The target is a PepSY domain-containing protein from Macrococcus.

Target sequence: MKLKSIIAGTTLILIAGYFFSLRYQLKNPAKVLAEIKQQYTDVEGGYIDYTPENYKKLGLETTIYRGGVITTTSEYDFIADAYSGELIDTTEITTV

Starting binder, a nanobody, numbered sequentially rather than by an antibody scheme: QVQLQESGGGLVQAGGSLRLSCAASGNTYSIRRMGWYRQAPGKEREFVASINRGGSTNYADSVKGRFTISRDNAKNTVYLQMNSLKPEDTAVYYCAVRVLTFGDGFKRENYWGQGTQVTVSS

All structures and binding effects described here are computed, not measured.

Will the target be bound less tightly after changing R to E at position 98, in the binder's CDR3 loop? Yes, far less tightly, the prediction says. R98 forms a salt bridge with target E75, rests against V96 and hydrogen-bonds to the T95 backbone. With glutamate, no reliable binding arrangement emerges, plausibly because like charges now face each other. The starting design remains the current lead.

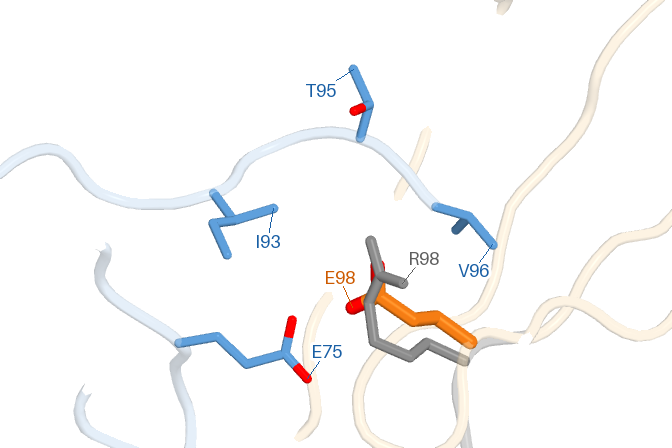
R to E at position 98, overlaid on the earlier pose, with the old side chain gray, the new one orange and target E75, I93, T95 and V96 blue. In every panel, a dashed line is a polar contact in that particular model; some don't hold up in repeat predictions, and the text doesn't count them.

Should G to F at position 35, together with N to P at position 110, be avoided? Yes, predicted binding drops sharply, and both are discarded. Binder G35 in CDR1 grazes target V96, while N110 in CDR3 lies against it. The variant cannot be placed confidently. The ring may crowd V96, or proline may distort the loop; this round cannot separate the two.

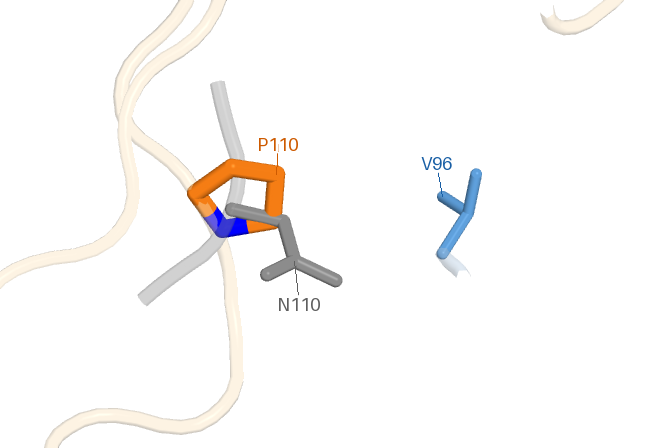
N to P at position 110, beside target V96.

Gain, loss or no change from N to R at position 58, in CDR2? A large predicted loss, so asparagine stays. It sits against target T94, where the much longer arginine may not fit, although the modelled complex is too uncertain to show why.

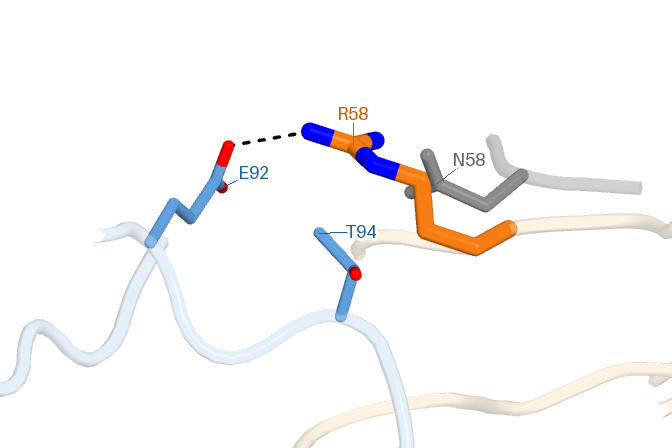
N to R at position 58, with target E92 and T94.

What consequence does R to F at position 98 have? Computed binding becomes much weaker, and the substitution is dropped. No dependable pose remains, suggesting that an aromatic ring cannot replace the charge pairing with target E75.

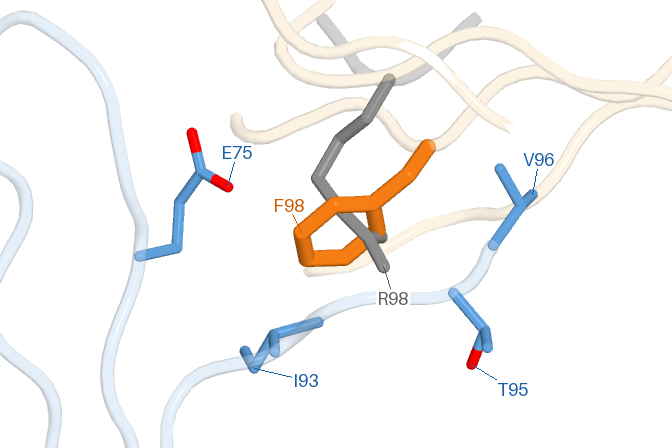
R to F at position 98, with target E75, I93, T95 and V96.

Will the target be held less tightly after R to K at position 98? Yes, far less tightly in the model, so R98 stays. Lysine keeps the charge, yet the binder finds no convincing placement. Arginine's reach and broad hydrogen-bonding tip probably matter too.

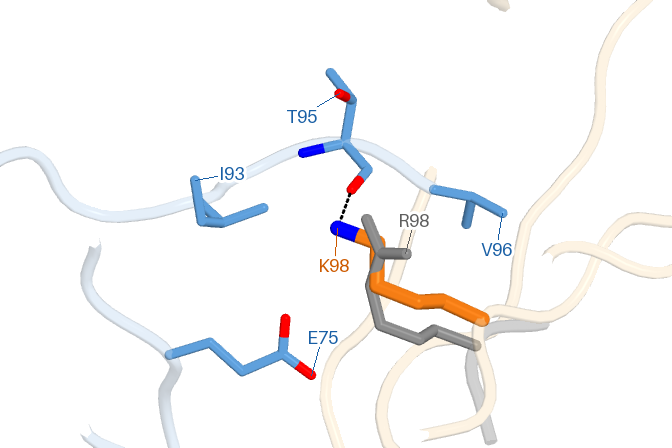
R to K at position 98, with target E75, I93, T95 and V96.

Should R to N at position 108, in CDR3, be avoided? Yes, binding is expected to fall steeply, and the current lead stands. R108 lies against target Y47 and hydrogen-bonds to it. Asparagine may be too short for either job, and the variant has no trustworthy pose.

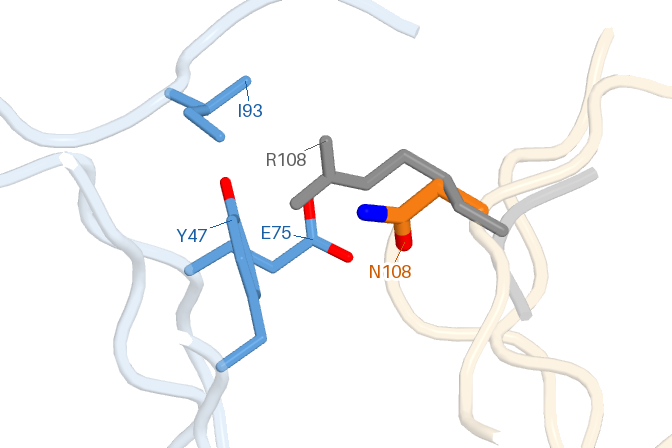
R to N at position 108, overlaid on the earlier pose, with target Y47, E75 and I93.

Gain, loss or no change from G to F at position 54 with N to P at position 110? A large computed loss; neither is kept. Binder G54 in CDR2 only brushes target T73, while binder N110 meets target V96. The variant's placement is uncertain. Proline is a suspect, having featured in both failed pairs, but it has not been tested alone.

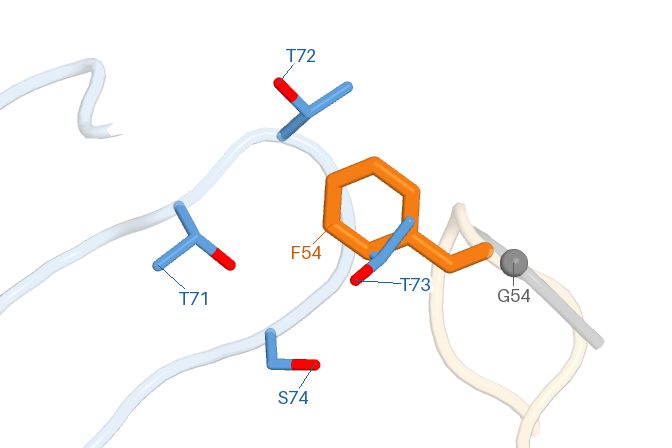
G to F at position 54, overlaid on the earlier pose, with target T71 through S74.

What does L to I at position 100, in CDR3, do to binding? Predicted binding becomes stronger, and this variant becomes the current lead. Both side chains touch target I70 and E75, but binder F102 now also reaches target E44, while binder R98 leaves target V96. Isoleucine branches closer to the backbone, which may seat the loop better against the target's strands.

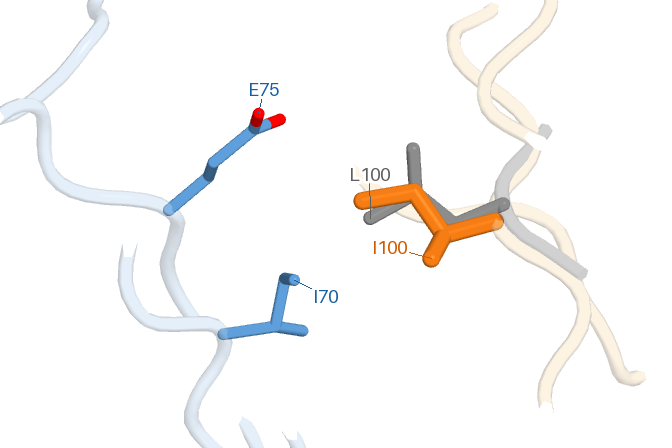
L to I at position 100, with target I70 and E75.

Will the target be bound less tightly after R to W at position 32, in CDR1? No, about equally tightly by prediction, so the substitution is not adopted. Tryptophan trades a salt bridge with target E44 for packing against I70 and S74, keeping the hydrogen bond to the T71 backbone. Elsewhere, binder R33 and Y37 gain contacts along the target's tail, but binder R33 and R53 lose their salt bridges to target E92 and E44, respectively. Gains and losses appear to cancel.

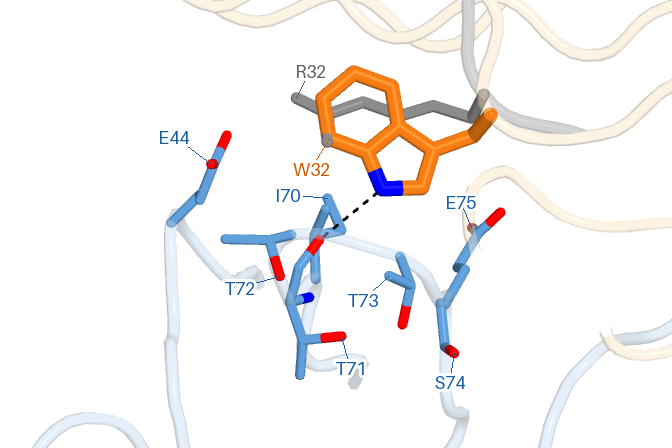
R to W at position 32, with target E44, I70, T71 and S74.

Should R to L at position 33, with F to L at position 102, be avoided? No, the pair boosts modelled binding and joins the current lead. In CDR1, L33 retains arginine's packing against target T94 and T95 but gives up its other contacts, including the E92 salt bridge. In CDR3, L102 keeps target E44 and I70 and loses G45. Binder framework residues Y37 and W112 now press against target V96. A snugger fit around the tail may outweigh the lost polar contacts, though neither substitution can be credited alone.

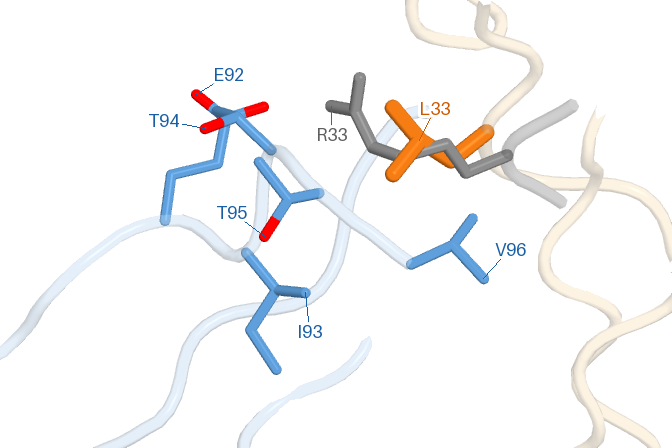
R to L at position 33, with target E92 through V96.

Gain, loss or no change from R to N at position 32 with N to L at position 110? A large predicted loss, so both are rejected. N32 forfeits the salt bridge to target E44 and the bond to the T71 backbone, merely skimming I70. L110 still meets target V96, but binder W112 no longer does. Either disruption could contribute.

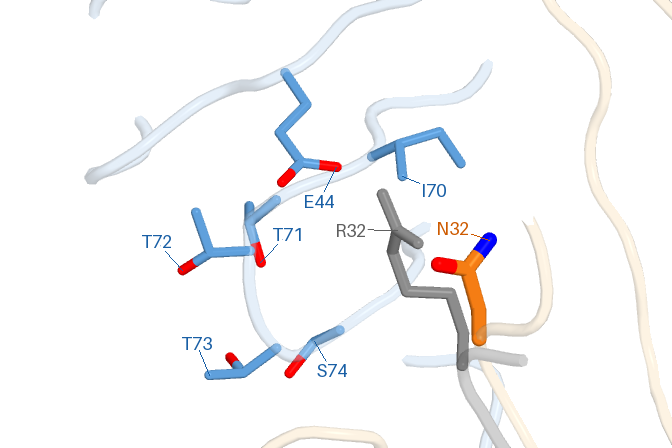
R to N at position 32, with target E44, I70 and T71.

What follows from S to I at position 50, in CDR2? Computed binding becomes weaker, and serine stays. Its hydroxyl bonds to the backbone of target T94. Isoleucine instead leans on T94 and T95, while binder N58 and F47 lose their contacts with those residues. The extra bulk seems to displace neighbours as well as costing a hydrogen bond.

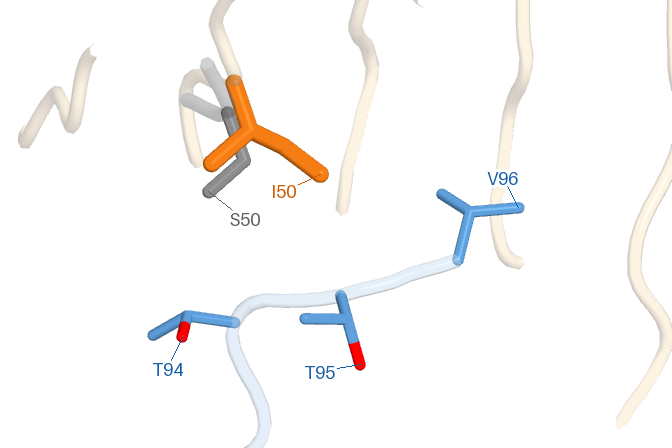
S to I at position 50, with target T94, T95 and V96.

Will the grip loosen after G to S at position 54 with R to L at position 98? Yes, it is predicted to, and the current lead is unchanged. S54 gains a hydrogen bond to the backbone of target T73, but L98 loses the salt bridge to target E75 and scarcely reaches I93 and V96. The binder shifts, its R32 abandoning target E44 and T71 for E75. Earlier rounds make the loss of R98 the likelier cause.

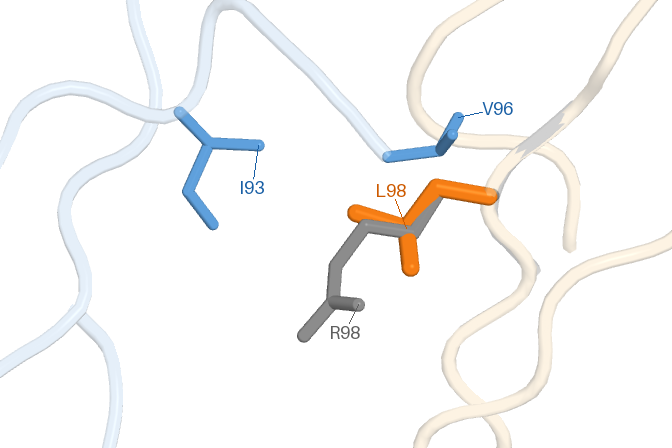
R to L at position 98, with the old binder overlaid on the new pose, near target I93 and V96.

Should R to W at position 32 be avoided in the current lead? No, it boosts predicted binding and is carried forward. Tryptophan again exchanges the salt bridge with target E44 for contact with I70 and S74, preserving the T71 backbone bond. This time, with binder L33 and L102 present, nothing is lost elsewhere, which may be why the trade pays. A neutral substitution can deserve another try once its surroundings change.

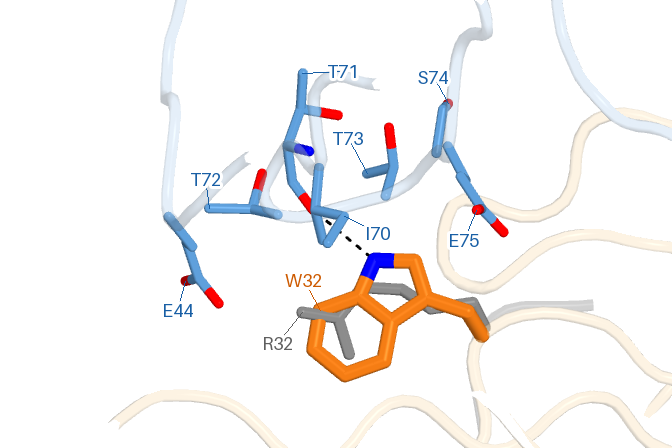
R to W at position 32, with target E44, I70, T71 and S74.

Gain, loss or no change from L to A at position 33 with R to F at position 98? A large modelled loss, and the pair is set aside. No credible complex emerges. Alanine offers less surface to target T94 and T95, and phenylalanine, which cannot form the salt bridge to E75, has already fared badly alone.

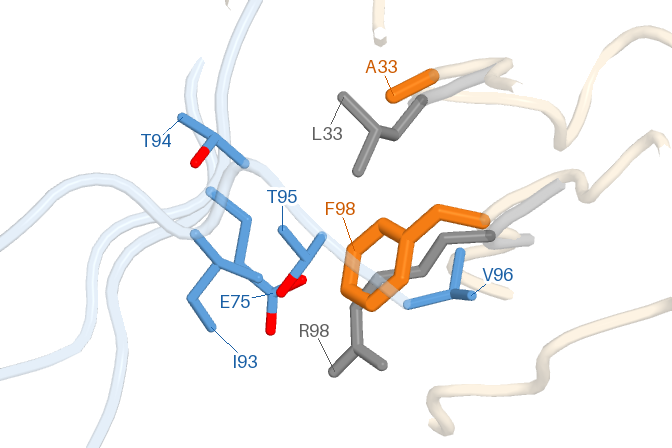
L to A at position 33 and R to F at position 98, overlaid on the earlier pose, with target E75 and I93 through V96.

What consequence does R to Y at position 108 have? Binding is expected to become much weaker, so arginine remains. In the current lead, R108 forms a salt bridge with target E75 besides touching and hydrogen-bonding to Y47. Tyrosine makes no lasting contact, suggesting that this site needs both reach and positive charge.

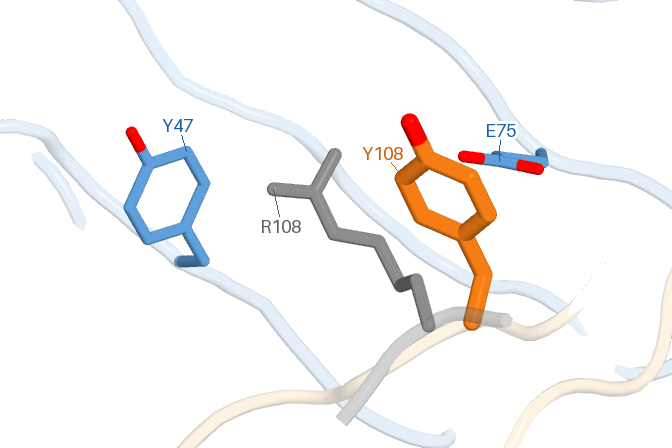
R to Y at position 108, with target Y47 and E75.

Will the target be bound less tightly after V to E at position 97, in CDR3? Yes, far less tightly by computation, so valine is retained. Both residues only graze target V96, and binder R98 even gains contact with target I93, so the contacts do not explain the drop. A charge here might unsettle the base of the loop.

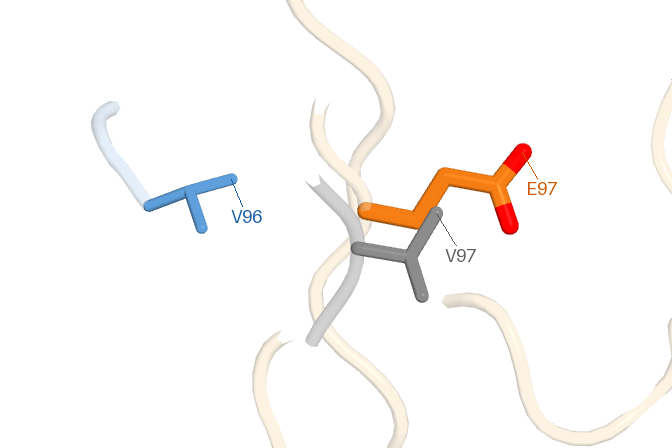
V to E at position 97, beside target V96.

The best design overall carries R to W at position 32, R to L at position 33, L to I at position 100 and F to L at position 102. It is predicted to bind far better than the starting nanobody, through a confidently modelled interface.

Its sequence: QVQLQESGGGLVQAGGSLRLSCAASGNTYSIWLMGWYRQAPGKEREFVASINRGGSTNYADSVKGRFTISRDNAKNTVYLQMNSLKPEDTAVYYCAVRVITLGDGFKRENYWGQGTQVTVSS

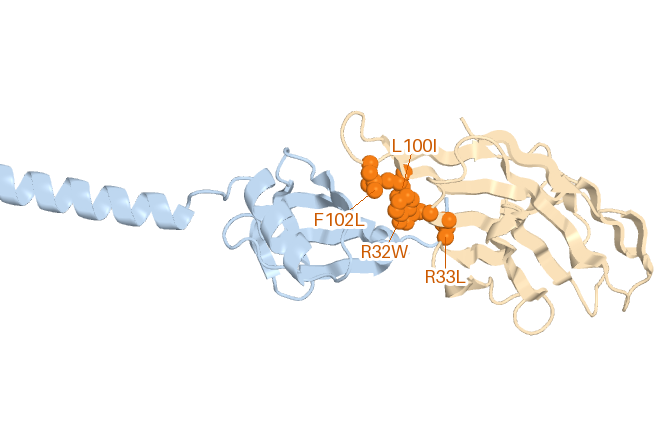
The final complex, with the target pale blue, the binder pale orange and the substituted side chains as orange spheres.

The predictions favor a binder that covers target I70 with hydrophobic side chains, here W32, I100, L102 and F106. Beside that patch, they favor arginines at binder positions 98 and 108, both pairing with target E75 and the latter also engaging target Y47. Every replacement tried at these two positions lowers predicted binding, even lysine at 98. Binder N52 and R53 add polar contacts to target S74, E92, T73 and E44.

Along the target's tail, T94 to V96, the predictions favor a close, uncrowded fit: leucine at binder position 33, a small hydrogen-bonding serine at 50, and support from Y37, F47, N58, A96, N110 and W112. They argue against isoleucine at 50, arginine at 58 and glutamate at 97. With less certainty, because these appear only in pairs, they also disfavor asparagine at 32, phenylalanine at 35 or 54, and proline or leucine at 110.